Client: The target is a bacterial metallopeptidase family protein.

Target sequence: MIISRSVFERLVVQALDDLPEEFLAALDNVDVVIEREPTREQRLAAGVGGGTLFGLYEGVPQTEREGYGFVLPDKITIFKGPIMRYARTHAEIREIVRDTVIHELAHHFGISDERLRELGRY

Starting nanobody, numbered sequentially along the chain: QVQLQESGGGLVQPGGSLRLSCAASGFVFVFFPMSWVRQAPGEGREWVSSISRKGRNKYYADSVKGRFTIARDNVKNTLYLLMDSLKSDDTAVYYCARYESSTGTFSWGQGTQVTVSS

Structure prediction before any mutation:
């Protein structure tokens, strides 16, 4: 399936709006970024080797902050290319985005495997 | 092609109020926390306020706490700053800003002038 960036963006919005509340709260001060492909550095940071990477949570380095006196947001990147190569329908895109965001947030914020199994994401 | 357009500035007396608006386009507004930043003549830019993606968390510089209120409307893609009890020290160009965590930089609007004088 080939879809425009704007259609993909709408599917991402819909997937994020369907997150359980604890994940919506965890995502509130986090930038959501869409990129076509992960960089080599992003793949290395994720530890995926030659595997598929749908998304990645990354902290913002403190040394890059401009001295504005507040904590800058972290980011979660969603990789359109990998997702589009795997998904066959709009519903599958939303499901992959939702599951990816849940797992990235759970890894970063320490949400238990038991809680993930309750949500059917593990 | 991030586009941010500020409005609502003007000349106001000390103790007065203004509401600033920022129309956002060229990006998915709800994906990003947003900020207001100001710059007085001959000075660097000073952070004023920030608001999280859904508006659950709002942050203020000490110099404006209790006087300024940040808000956002994610349906209209608009950021607001309600400024009350304005002082001469609040005179500045006010910018709507989006932090880009991928590059460590801000995207800015053209700014709107706020002038507080008798």
């Amino acid at each position: 399936m080939i879809i425009s960036r704007s259609v993909f963006e709408r599917l991402v919005v819909q997937a994020l709006d369907d997150l359980p509340e604890e994940f919506l709260a965890a995502l509130d001060n986090v930038d959501v970024v869409i990129e076509r492909e992960p960089t080599r550095e992003q793949r290395l940071a994720a530890g995926v080797g030659g595997g598929t990477l749908f998304g990645l949570y990354e902290g913002v380095p403190q040394t890059e902050r401009e001295g504005y006196g507040f904590v800058l947001p972290d980011k979660i990147t969603i990789f359109k290319g990998p997702i589009m190569r795997y998904a066959r329908t709009h519903a599958e895109i939303r499901e992959i985005v939702r599951d990816t965001v849940i797992h990235e947030l759970a890894h970063h914020f320490g949400i238990s495997d038991e809680r993930l199994r309750e949500l059917g994401r593990y | 092609q991030v586009q941010l357009q500020e409005s609502g500035g003007g000349l106001v007396q000390p103790g007065g109020s203004l509401r600033l608006s920022c129309a956002a386009s060229g990006f998915v507004f709800v994906f990003f926390p947003m900020s207001w930043v100001r710059q007085a003549p001959g000075e660097g830019r000073e952070w004023v306020s920030s608001i999280s993606r859904k508006g659950r968390n709002k942050y203020y510089a000490d110099s404006v706490k209790g006087r300024f209120t940040i808000a956002r409307d994610n349906v209209k893609n608009t950021l607001y700053l309600l400024m009350d009890s304005l002082k001469s020290d609040d005179t500045a160009v006010y910018y709507c800003a989006r932090y880009e965590s991928s590059t460590g930089t801000f995207s800015w609007g053209q700014g709107t002038q706020v002038t507080v004088s008798s």

Consultant: All structures and binding effects here are computed predictions that experiments would have to confirm.

Client: What does F31L, in the binder's CDR1, do?

Consultant: It is disfavored by the calculation. F31 rests against the target's V12, V13, V32 and I34 and makes a backbone hydrogen bond with V32. Leucine is also hydrophobic, but gives no reliable pose, perhaps because it fits this patch less well.

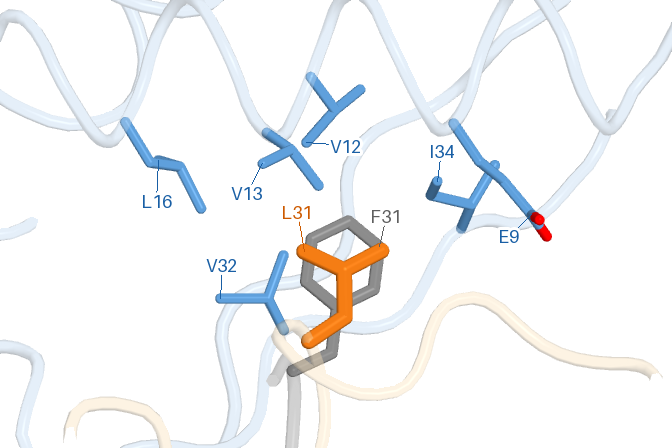
F31L near target V12, V13, V32 and I34, with the old side chain gray, the new one orange and target residues blue. Dashes in these pictures mark polar contacts in a single prediction; the discussion ignores those that don't recur across predictions.

Client: And a larger ring there, F31W?

Consultant: That is a predicted loss too. Tryptophan cannot be placed with confidence, which suggests that size and shape matter here as well as aromatic character.

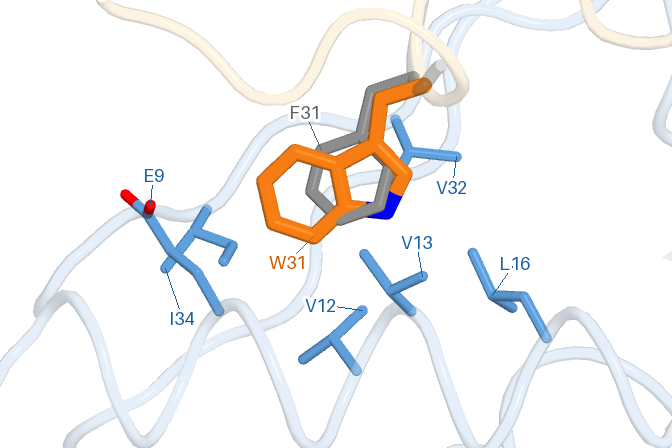
F31W beside target V12, V13, V32 and I34.

Client: What about K54R in CDR2?

Consultant: The prediction is essentially unchanged, so K54 stays. Arginine keeps the backbone hydrogen bond to target D28 but loses the salt bridge to D17, and binder W47 loses contact with target Y68. Neither lost contact seems decisive.

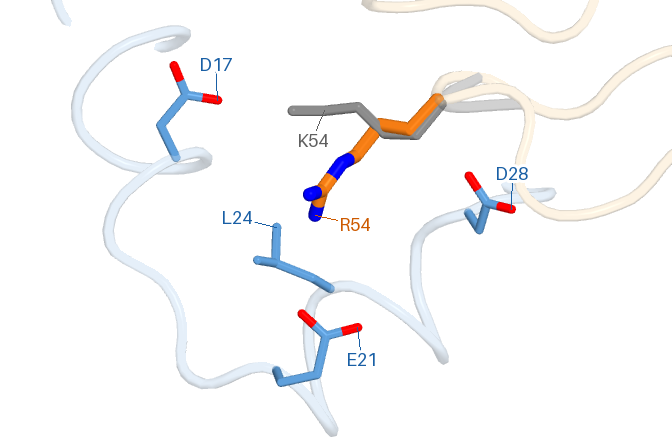
K54R with target D17 and D28.

Client: How does Y99D in CDR3 fare?

Consultant: It comes out about even and is not kept. Tyrosine lies against target L72 and P73. Aspartate still touches P73 but brings its negative charge close to that of target D31. Binder F106 picks up L72, which may compensate.

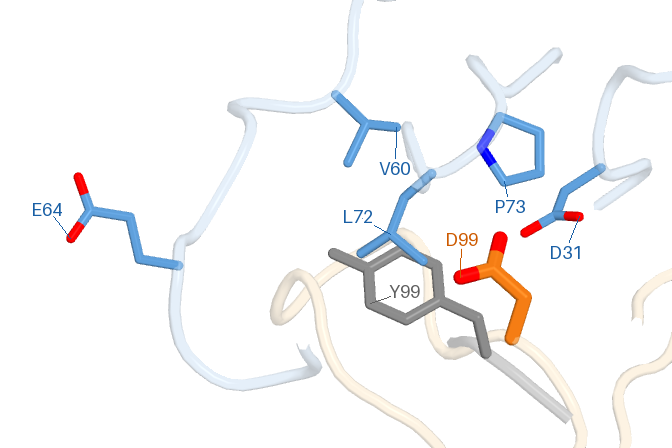
Y99D near target D31, L72 and P73.

Client: What happens with F31S?

Consultant: The calculation disfavors it. No dependable pose emerges, and a small polar serine presumably cannot cover the hydrophobic patch that phenylalanine occupies.

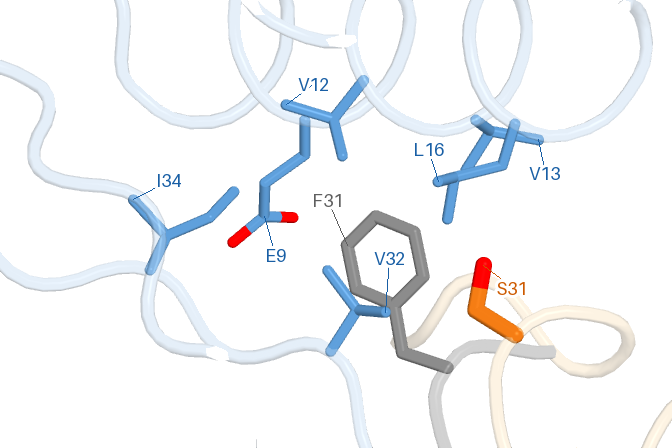
F31S facing target V12, V13, V32 and I34.

Client: And S102D in CDR3?

Consultant: There is no clear predicted change, so the starting sequence remains the best design so far. Serine only grazes target V33, E35 and K75. Aspartate forms a salt bridge with K75 but sits near E35, so attraction and repulsion may cancel.

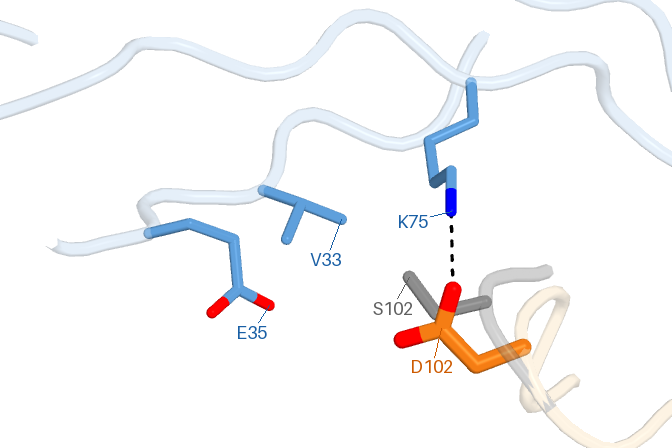
S102D among target V33, E35 and K75.

Client: What does F31K give?

Consultant: A predicted loss. Phenylalanine's packing gives way to an uncertain pose, plausibly because a flexible, charged side chain is a poor match for the target's valines and isoleucine.

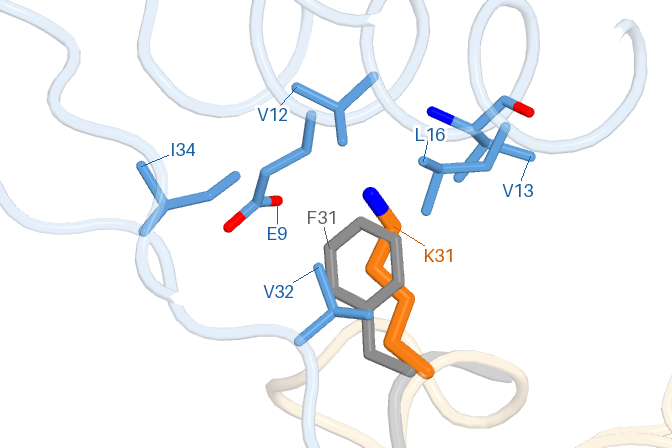
F31K laid onto the earlier design's pose, near target V12, V13, V32 and I34.

Client: How about R53H in CDR2?

Consultant: It is disfavored. R53 lies along target L27, D28 and V32, hydrogen bonds to the backbone of L27, and pairs its own backbone with that of D28. Histidine has no trustworthy placement and may lack the reach for this arrangement.

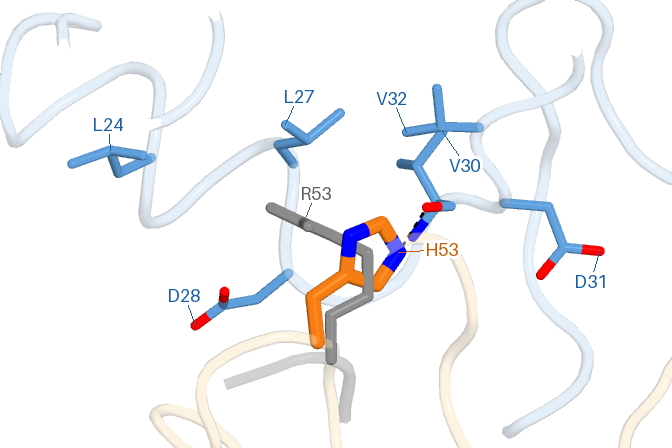
R53H beside target L27, D28 and V32.

Client: And its neighbor, S52R?

Consultant: The calculation predicts a loss. S52 hydrogen bonds to target D28 and fits against D28 and N29. Arginine could in principle pair with aspartate, but the model finds no convincing pose, so space may be too tight.

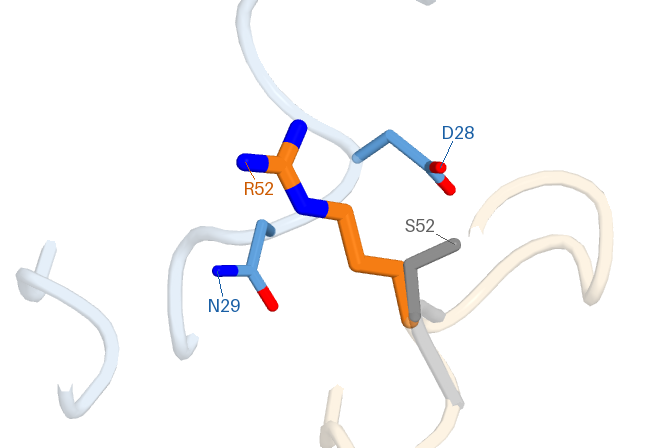
S52R laid onto the earlier design's pose, with target D28 and N29.

Client: What comes of S102W?

Consultant: A large predicted gain, making this the best design so far. Where serine hardly reached the target, tryptophan packs against V33, and binder P33 gains contact with target V30. The broad ring probably buries hydrophobic surface that serine and aspartate leave exposed.

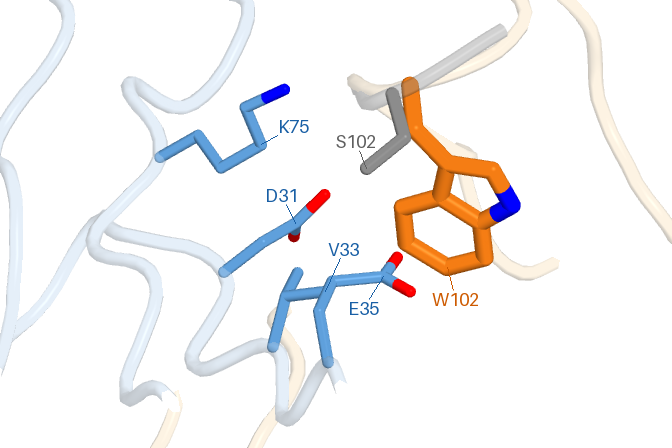
S102W near target D31, V33, E35 and K75.

Client: From that design, what does W102T do?

Consultant: It is strongly disfavored, so W102 stays. Threonine hydrogen bonds to target K75 but gives up V33, and binder S101 stops packing against target D31. As with aspartate, a polar link to K75 appears to be worth less than the ring's packing.

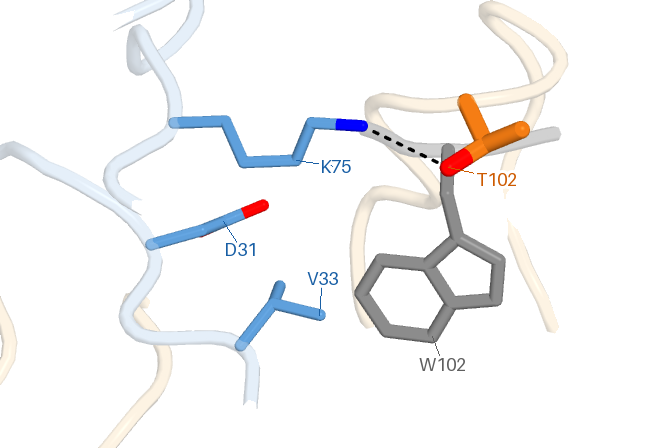
W102T with target D31, V33 and K75.

Client: What about F106S in CDR3?

Consultant: That brings a large predicted loss. In the best design so far, F106 leans on target F70. With serine the pose becomes uncertain, suggesting that this contact between aromatic rings helps seat the binder.

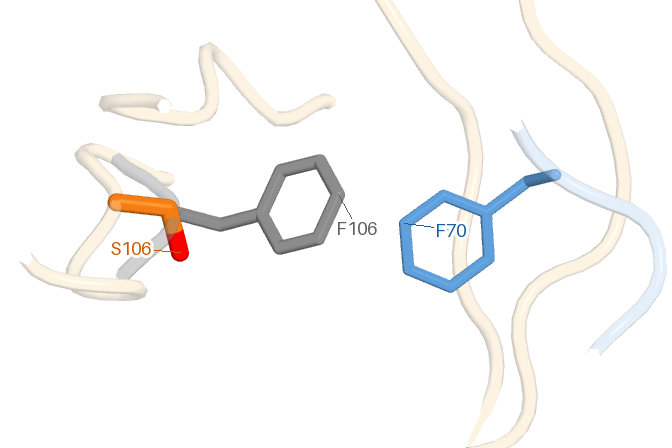
F106S beside target F70.

Client: How does Y99V turn out?

Consultant: The calculation strongly disfavors it. Valine keeps tyrosine's contacts with target L72 and P73 and adds F70, while binder S101 gains a hydrogen bond to the P73 backbone. However, binder W102 moves from target V33 to E58. That may be the cost, and it would fit the neutral result for Y99D, which came in a design without W102.

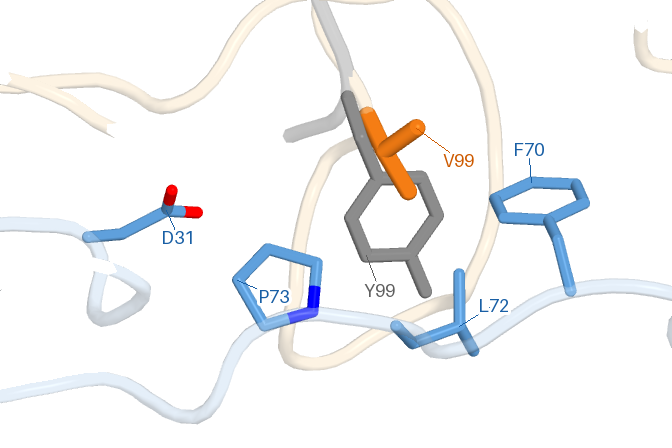
Y99V near target F70, L72 and P73.

Client: And R53Q?

Consultant: The predicted loss is large. Glutamine can form hydrogen bonds, yet it yields no reliable pose. Together with histidine, this suggests that the target backbone around L27 and D28 suits arginine's length, its charge, or both.

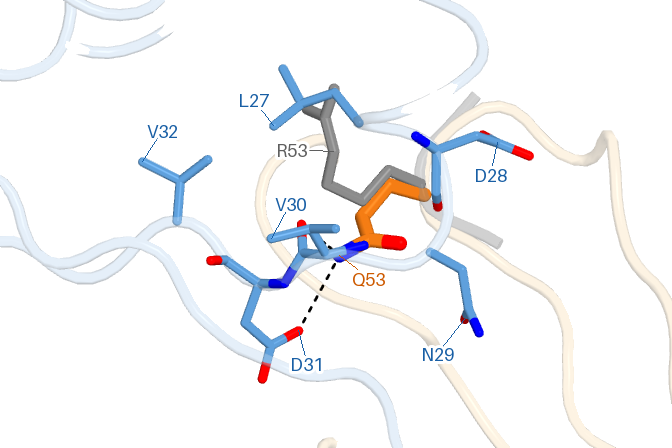
R53Q along target L27, D28, V30 and V32.

Client: What is the effect of E100R in CDR3?

Consultant: It is heavily disfavored. Either residue only brushes target D31, so the local contacts do not explain the result. Elsewhere, binder S52 gains contact with target N29 and binder N57 loses its hydrogen bond to target D28, so the effect may be indirect.

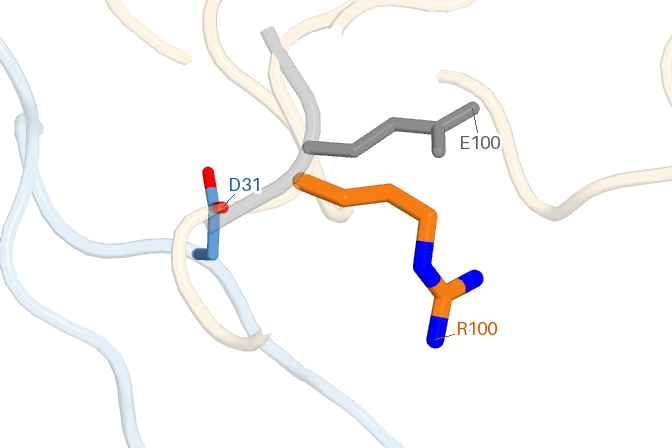
E100R near target D31.

Client: What about P33M in CDR1?

Consultant: It is favored by the calculation and becomes the best design so far. Proline touches target N29, V30, D31 and P73. Methionine packs against V71 and P73 and makes a backbone hydrogen bond to D31, plausibly using the amide hydrogen that proline lacks. Binder R53 gains a hydrogen bond to the target's V30 backbone, and binder Y59 gains one to target N29, while binder S101 loses its contacts with D31. The gain could come from the side chain, the backbone or these wider shifts.

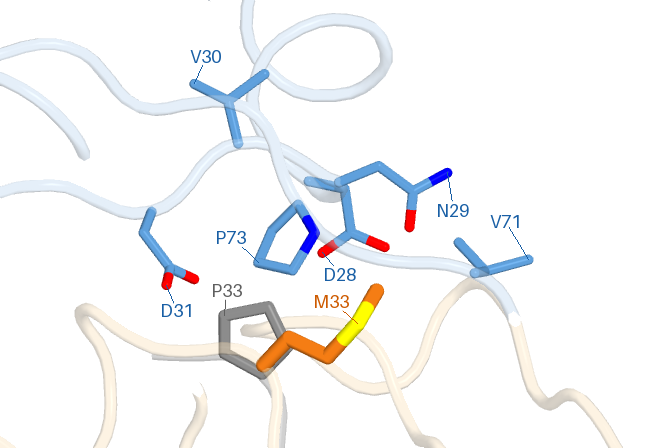
P33M among target N29, V30, D31, V71 and P73.

Client: Which design is best overall?

Consultant: The one carrying P33M/S102W. It shows a large predicted gain over the start, and its interface is modelled with confidence.

Its sequence: QVQLQESGGGLVQPGGSLRLSCAASGFVFVFFMMSWVRQAPGEGREWVSSISRKGRNKYYADSVKGRFTIARDNVKNTLYLLMDSLKSDDTAVYYCARYESWTGTFSWGQGTQVTVSS

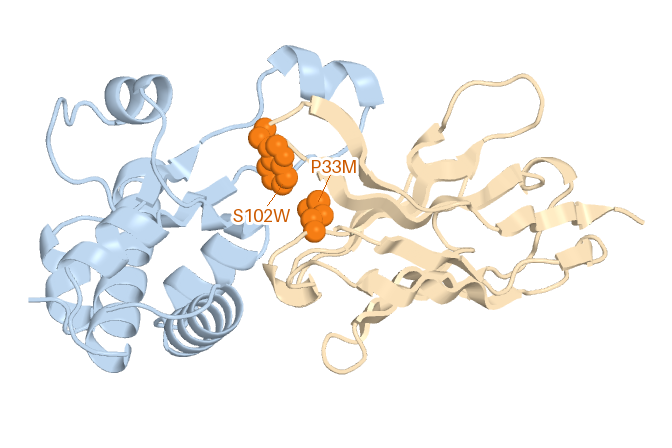
The whole final complex, with the target pale blue, the binder pale orange and the P33M/S102W side chains as orange spheres.

Client: So what does this target want from a binder?

Consultant: The predictions favor well-fitted hydrophobic side chains in CDR1 and CDR3: phenylalanine at 31 for the patch around target V12 and V32, methionine at 33 for V71 and P73, tryptophan at 102 for V33, and phenylalanine at 106 for F70. With W102 present, they also favor keeping the binder's Y99 over valine and E100 over arginine.

In CDR2 they favor a polar network, with a small serine at 52 bonding to target D28 and arginine at 53 reaching the target backbone. Binder K54, R56 and N57 also hydrogen bond to D28, and K54 and R56 form salt bridges with target D17 and E21, although arginine is tolerated at 54 and the other two positions are untested.

The calculations argue against replacing binder F31 or R53, putting a bulky residue at 52, or shrinking 102 or 106 to a small polar one. Adding a polar contact with target K75 is not expected to make up for leaving V33 uncovered.